# Fitting a helical minibinder to UPF0127 protein H5T37_02485

A lone tryptophan sits in a loop at this site on UPF0127 protein H5T37_02485, from Methanobacteriales, in the company of several phenylalanines and a glycine- and serine-rich stretch. The binder was a 70-residue, three-helix minibinder.

Target sequence, possibly one domain of the protein: MTILKVLNKTRNECLGNVKIADTFISRFKGLMFKKDIKEGLLLKMPEGRGRGGSSIHMFFMRISLDVIFLDAEKRVVDLATLKPWQVYIPNKPAKYIIELPQGSIADSGTRIGDIIEFYK

Starting binder: DEIARLLFALEFIFAKALAYDPSPEERRRARRAYRRLLRFARRLIRQGRSAEEVKDRLARRMEEELERLE

Every structure and effect described here was computed rather than measured. Each mutant was built on the best design up to that point, called the template, and compared with it.

## 1. Lys16Ala, Glu26Leu, Ala30Ile and Leu66Met

Predicted affinity with these four edits was severely compromised. Lys16, on binder helix 1, had hydrogen-bonded to target Ser55 and the backbone of Gly53, and alanine made no lasting contact. Leu26 and Ile30 still lay against target Phe24, while Met66 added target Met32. The lost hydrogen bonds were the likeliest cause, although no edit was isolated.

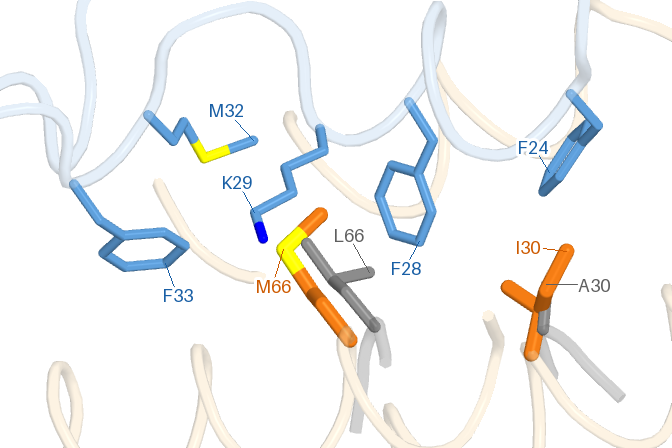
Leu66Met and Ala30Ile near target Phe24, Phe28, Lys29, Met32 and Phe33, with old side chains in gray, new ones in orange and target residues in blue. Only one of the repeated predictions is pictured each time, with dashes for its possible hydrogen bonds; the text goes by what most predictions agree on, which may be fewer bonds.

## 2. Ala59Gly

According to the model, Ala59Gly likely enhanced binding. The alanine, on helix 3, had rested against target Phe60, whereas glycine only grazed Phe60 and Phe33. Removing the methyl may have let the helix settle more comfortably beside these rings, but the contacts offered no clear explanation. Gly59 entered the template.

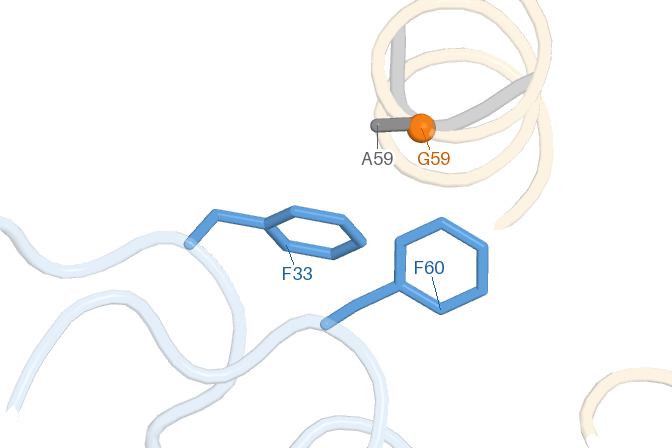
Ala59Gly beside target Phe33 and Phe60.

## 3. Glu26Pro

The computed effect of Glu26Pro on binding was strongly detrimental. Proline still met target Phe24, but elsewhere binder Phe12 lost target Val87, binder Asp21 lost its salt bridge to Arg49, and binder Leu69 left Phe28. Such scattered losses suggested that proline's rigid backbone had disturbed helix 2 and shifted the fit.

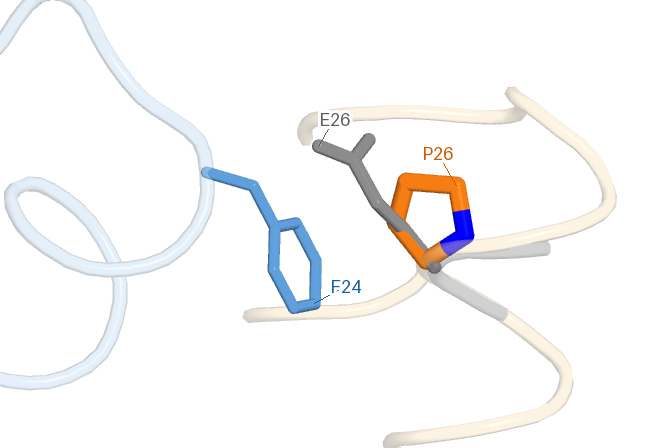
Glu26Pro next to target Phe24.

## 4. Leu58Lys

What Leu58Lys did, in the prediction, was sharply reduce binding. The leucine, on helix 3, had packed against target Phe60, and the mutant could not be placed reliably on the target. Burying a charge where a hydrocarbon had met an aromatic ring was presumably too costly.

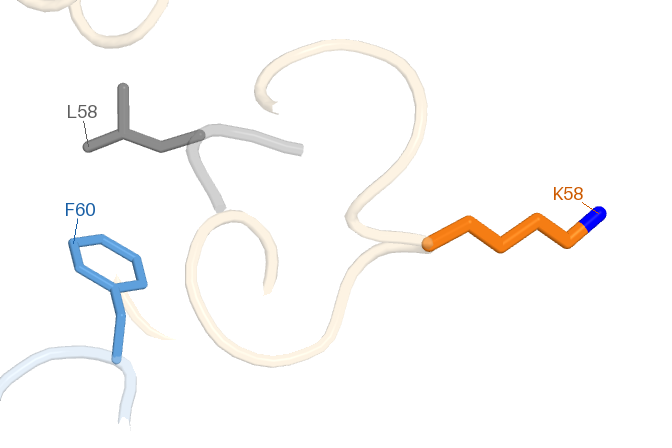
Leu58Lys near target Phe60, with the mutant laid onto the earlier design's pose.

## 5. Asp21Gln

Carrying Asp21Gln, the binder was predicted to hold about as well as the template. The aspartate, in the loop after helix 1, had formed a salt bridge with target Arg49, which glutamine merely brushed. The bridge was apparently worth little, as is common when water competes for both charges. The template kept Asp21.

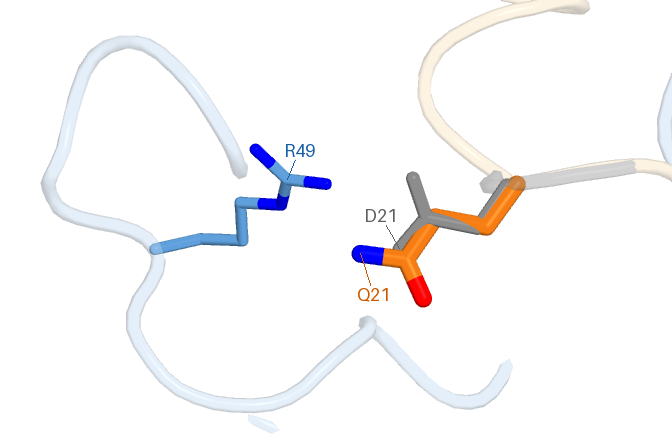
Asp21Gln beside target Arg49.

## 6. Lys16Arg, Glu26Met and Arg60Glu

Modelled affinity for this trio was compromised. Arg16 kept a hydrogen bond to the backbone of target Ser55, lost Gly53 and brought its positive charge close to target Arg49. Met26 stayed on target Phe24, and binder position 60 made no stable contact either way. The bulkier guanidinium probably suited this polar spot less well than lysine's amine, though the other edits could have contributed.

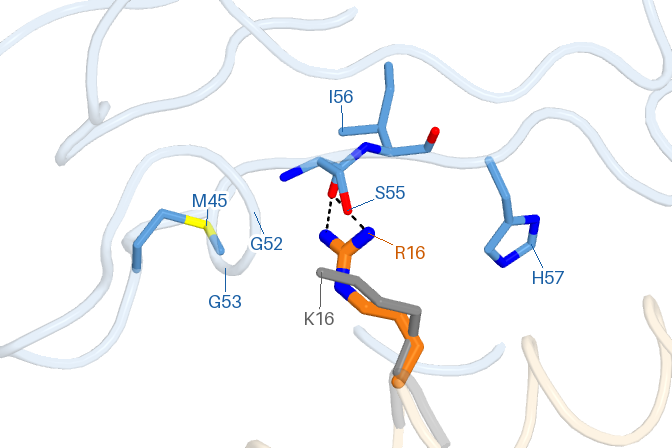
Lys16Arg among target Met45, Gly52, Gly53, Ser55, Ile56 and His57.

## 7. Ala9Phe

By the model's account, Ala9Phe likely diminished binding. Ala9, on helix 1, had sat against target Phe59, and the new ring reached Trp85 as well. However, binder Leu6 lost Trp85, Phe8 lost Phe59 and Ile13 lost Met32. The large side chain seemed to prop the helix away, gaining a contact at its neighbors' expense.

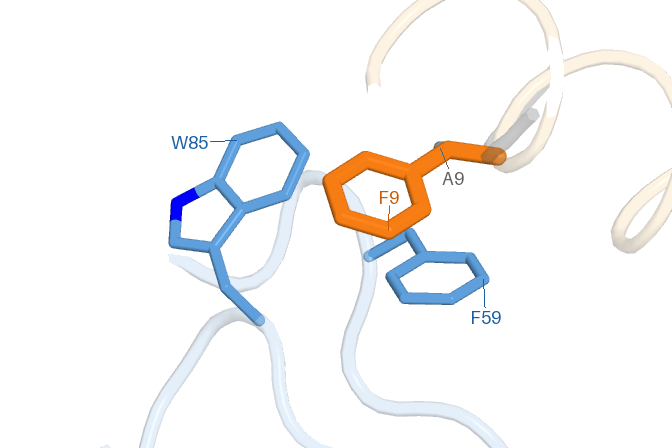
Ala9Phe with target Phe59 and Trp85.

## 8. Ala15Ser, Tyr20Ala, Glu26Met and Arg60Glu

The predicted effect of these edits was unfavorable. Tyr20, on helix 1, had covered target Arg27, Met45 and Pro46, while alanine scarcely reached Arg49. Binder Lys16 also lost its bond to target Gly53. Binder positions 15 and 60 stayed clear of the target and Met26 retained Phe24, so the missing ring was the leading suspect.

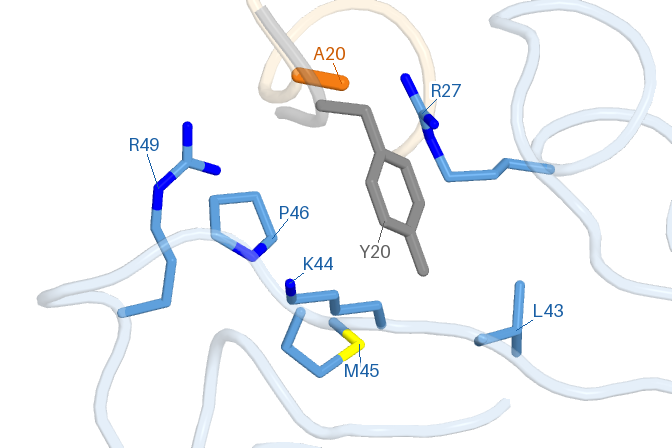
Tyr20Ala near target Arg27, Leu43, Lys44, Met45, Pro46 and Arg49.

## 9. Ile13Phe, Tyr20Phe and Leu66Gln

Together these edits greatly reduced modelled binding, leaving no trustworthy pose. Binder Ile13 had nestled among target Phe28, Met32, His57, Phe59 and Phe60, where a ring may not have fitted. Gln66 put a polar amide where leucine had met target Phe28 and Lys29, and Phe20 lacked the tyrosine hydroxyl. Their shares of the damage could not be separated.

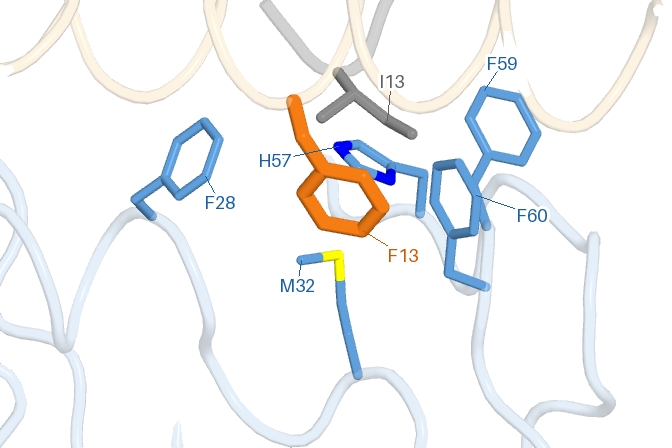
Ile13Phe with target Phe28, Met32, His57, Phe59 and Phe60.

## 10. Arg5Tyr, Glu25Arg and Leu66Ile

With these edits, the design was predicted to be a stronger binder than the template. Arg5, on helix 1, had made no persistent contact, but tyrosine lay against target Phe59 and hydrogen-bonded to the backbone of Trp85. Ile66 kept leucine's contacts with target Phe28 and Lys29, and binder position 25 remained off the interface. Tyrosine, offering both a ring and a hydroxyl, was the most plausible source of the gain. All three edits were carried forward.

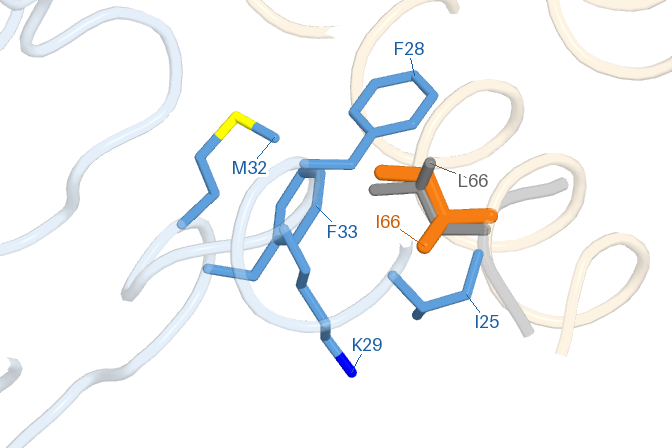
Leu66Ile near target Ile25, Phe28, Lys29, Met32 and Phe33.

## 11. Ile13Val, Glu26Lys, Ala30Leu and Leu58Tyr

Computed affinity for this set fell steeply. Val13, one carbon shorter, no longer reached target Met32. Lys26 stayed on target Phe24, Leu30 added Phe28 and Tyr58 still met Phe60. Despite a few gains elsewhere, binder Lys16 lost target Gly53, Ala17 lost Phe24 and Tyr20 lost Met45. Resizing several interface residues at once may have unseated helix 1.

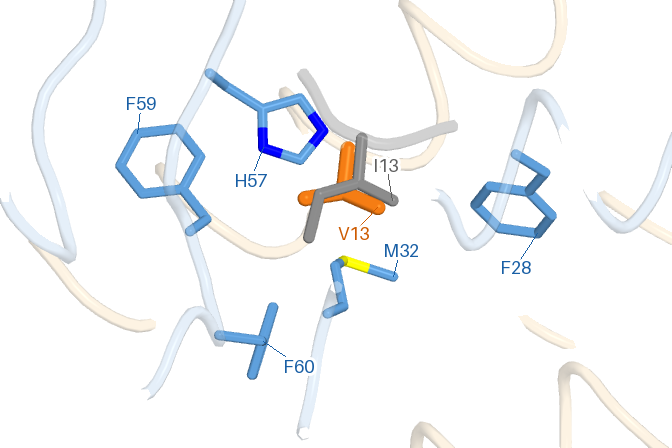
Ile13Val among target Phe28, Met32, His57, Phe59 and Phe60.

## 12. Ala9Pro

The model indicated that Ala9Pro likely weakened binding a great deal. Proline touched target Trp85 as well as Phe59, but binder Tyr5 lost both its packing and its hydrogen bond, and Ile13 lost target Met32. Proline cannot donate the helical backbone hydrogen bond to the residue four places earlier, here Tyr5, so helix 1 probably distorted. As with phenylalanine, the neighbors paid for the change.

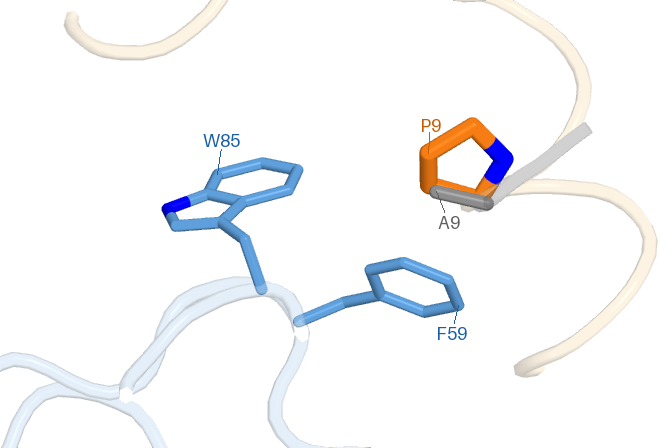
Ala9Pro beside target Phe59 and Trp85.

## 13. Phe8Tyr, Tyr20Trp, Asp21Glu and Glu63Thr

The modelled effect of this combination was essentially neutral. Trp20 kept tyrosine's partners and spread onto target Leu43 and Lys44. Tyr8 stayed on target Phe59 and Glu21 preserved the bridge to Arg49, while Thr63 largely withdrew from Phe33. Position 20 evidently had room for a larger aromatic, but the set brought no net benefit and was not kept.

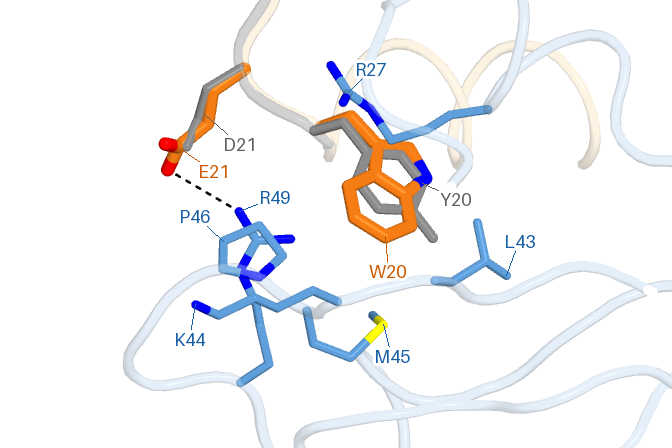
Tyr20Trp and Asp21Glu with target Arg27, Leu43, Lys44, Met45, Pro46 and Arg49.

## 14. Phe12Tyr, Ile13Val, Ala17Leu and Leu69Gly

These four edits lowered predicted binding. Tyr12 added a hydrogen bond to target Ser55, and Leu17 reached Arg27. Against that, Val13 lost target Phe28 and Met32, and Gly69 gave up most of leucine's hold on Ile25 and Phe28. Thinner packing around target Phe28 plausibly outweighed the additions.

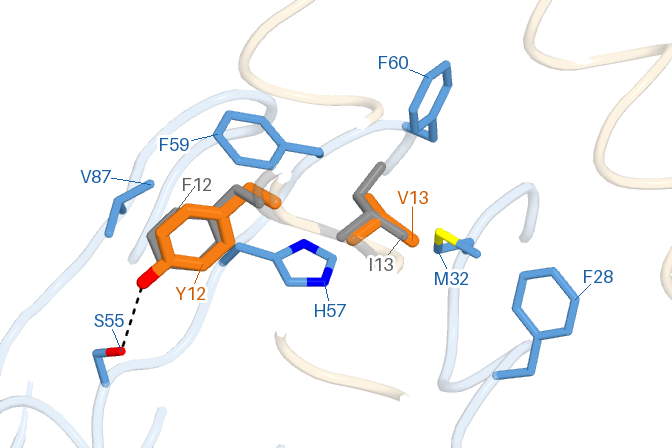
Ile13Val and Phe12Tyr near target Phe28, Met32, Ser55, His57, Phe59, Phe60 and Val87.

## 15. Ala30Leu

Carrying Ala30Leu, the binder was expected to be little different from the template. Leucine, on helix 2, extended the contact from target Phe24 to Phe28, but binder Ala17 lost Phe24 and Ile13 lost Met32. This looked like an even trade, and it suggested that Leu30 alone had not caused the fall in mutant 11. Ala30 was retained.

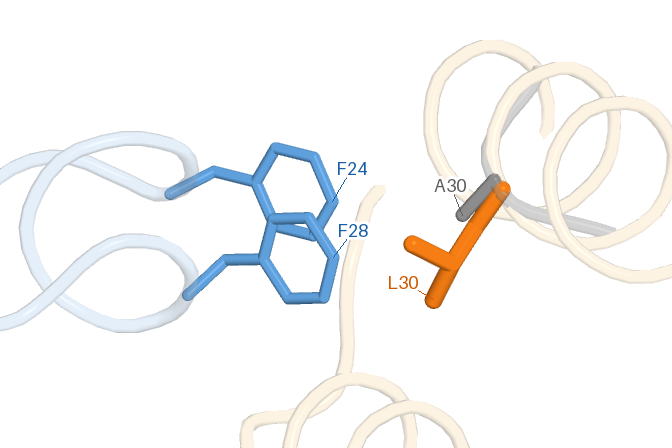
Ala30Leu against target Phe24 and Phe28.

## 16. Glu26Met

Predicted affinity with Glu26Met was practically unaltered. Methionine lay on target Phe24 as glutamate had, while binder Ala30 slipped off that ring. The contact apparently needed only the side chain's aliphatic stem. This also pointed to the other edits as the trouble in mutants 6 and 8. The template kept Glu26.

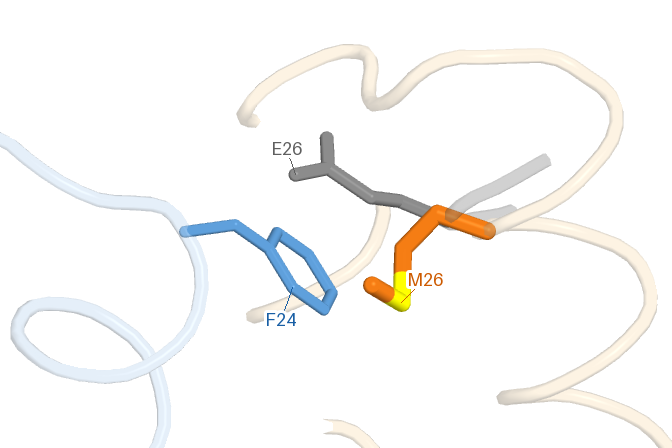
Glu26Met beside target Phe24.

## 17. Phe12Asp, Ile13Phe and Pro22Glu

On the model's evidence, these edits likely diminished binding drastically, and no dependable pose emerged. Binder Phe12 had covered target His57, Phe59 and Val87, and Pro22 had rested on Phe24, so two acids now replaced nonpolar contacts. Phe13 may again have crowded the hollow that isoleucine filled. Any of the three could have been responsible.

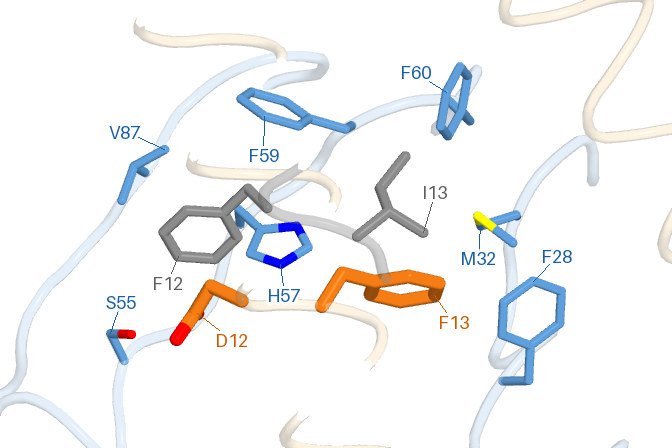
Ile13Phe and Phe12Asp with target Phe28, Met32, Ser55, His57, Phe59, Phe60 and Val87.

## 18. Leu6Val, Phe8Trp, Ala17Met and Leu69Tyr

The computed effect of this group was detrimental. Val6 nearly lost target Trp85, while Trp8 added Val87. Met17 kept alanine's partners, target Phe24 and Phe28, but binder Phe14 lost Phe28 and Tyr69 exchanged it for Phe24. Extra bulk may have disrupted the packing around target Phe28, although the shorter Val6 was also a candidate.

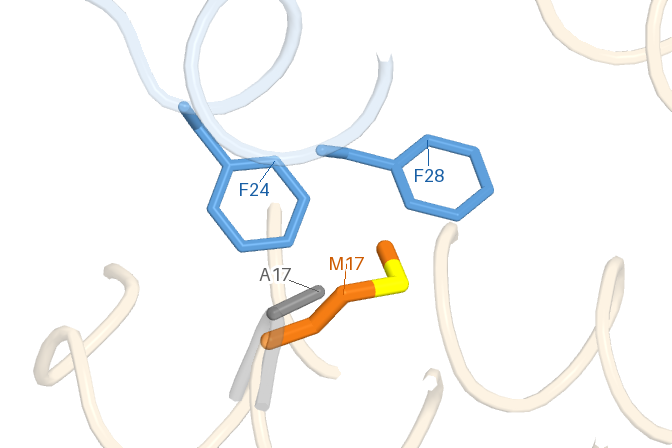
Ala17Met next to target Phe24 and Phe28.

## 19. Asp21Gln, Asp56Glu, Met62Leu and Glu70Gln

What these edits did was boost predicted binding. On helix 3, Met62 had touched target Phe33, whereas leucine engaged both Phe33 and Phe60. Binder Glu63 and Glu67 also formed salt bridges with target Lys29. Gln70 stayed on target Ile25, Glu56 remained off the interface, and Gln21 gave up the Arg49 bridge, a neutral change when tested alone. Better seating of helix 3 was a reasonable explanation, though it could not be assigned to one edit. All four were kept.

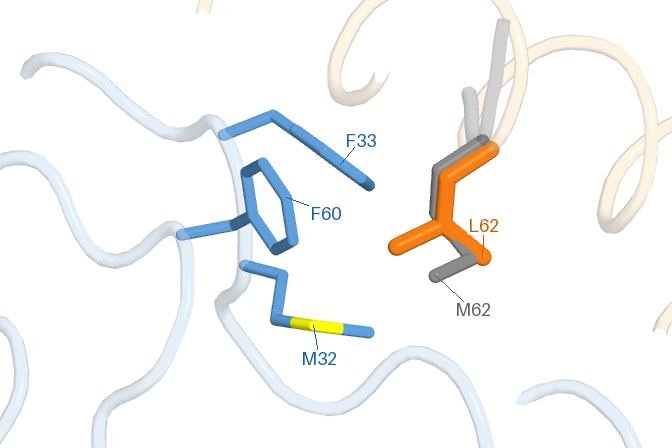
Met62Leu with target Met32, Phe33 and Phe60.

## The resulting design

Mutant 19 was the best overall, with a confidently modelled interface and far better predicted binding than the starting design. It carried Arg5Tyr, Asp21Gln, Glu25Arg, Asp56Glu, Ala59Gly, Met62Leu, Leu66Ile and Glu70Gln.

Final binder: DEIAYLLFALEFIFAKALAYQPSPRERRRARRAYRRLLRFARRLIRQGRSAEEVKERLGRRLEEEIERLQ

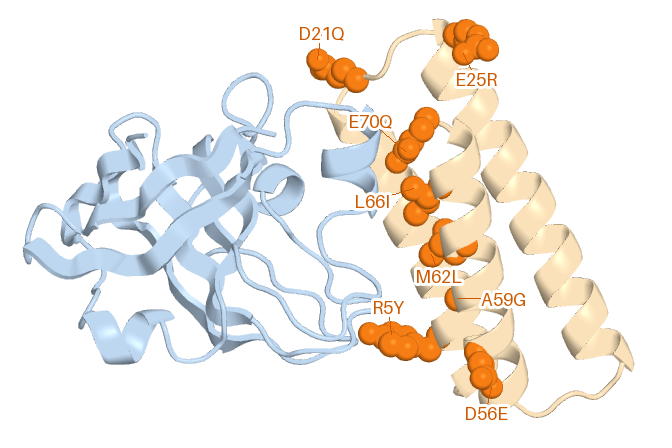
The whole final complex, with the target in pale blue, the binder in pale orange and the side chains that differ from the start as orange spheres.

## What this target wants from a binder

The predictions favored closely fitted hydrophobic side chains on the target's phenylalanines. On binder helix 1, that meant isoleucine at 13 among target Phe28, Met32, His57, Phe59 and Phe60, aromatics at 8 and 12, and small alanines at 9 and 17. Tyr5 and Leu6 covered target Trp85. Lys16 supplied hydrogen bonds to target Gly53 and Ser55, and position 20 suited a large aromatic over Arg27, Met45 and Pro46. Apart from position 9, these preferences rested on contacts and combined edits.

On helix 3, the favored arrangement was leucine at 58 and 62 against target Phe60, glycine at 59, aliphatic residues at 66 and 69 on Phe28, and glutamates at 63 and 67 facing Lys29. Binder positions 21, 26 and 30 each tolerated a substitution with no predicted gain.

The models argued against proline at binder positions 9 and 26, a bulky ring at 9 and lysine at 58. Every mutant that replaced Ile13 or Lys16 also fared worse, though always alongside other edits. An added contact was of little use when it displaced those around it.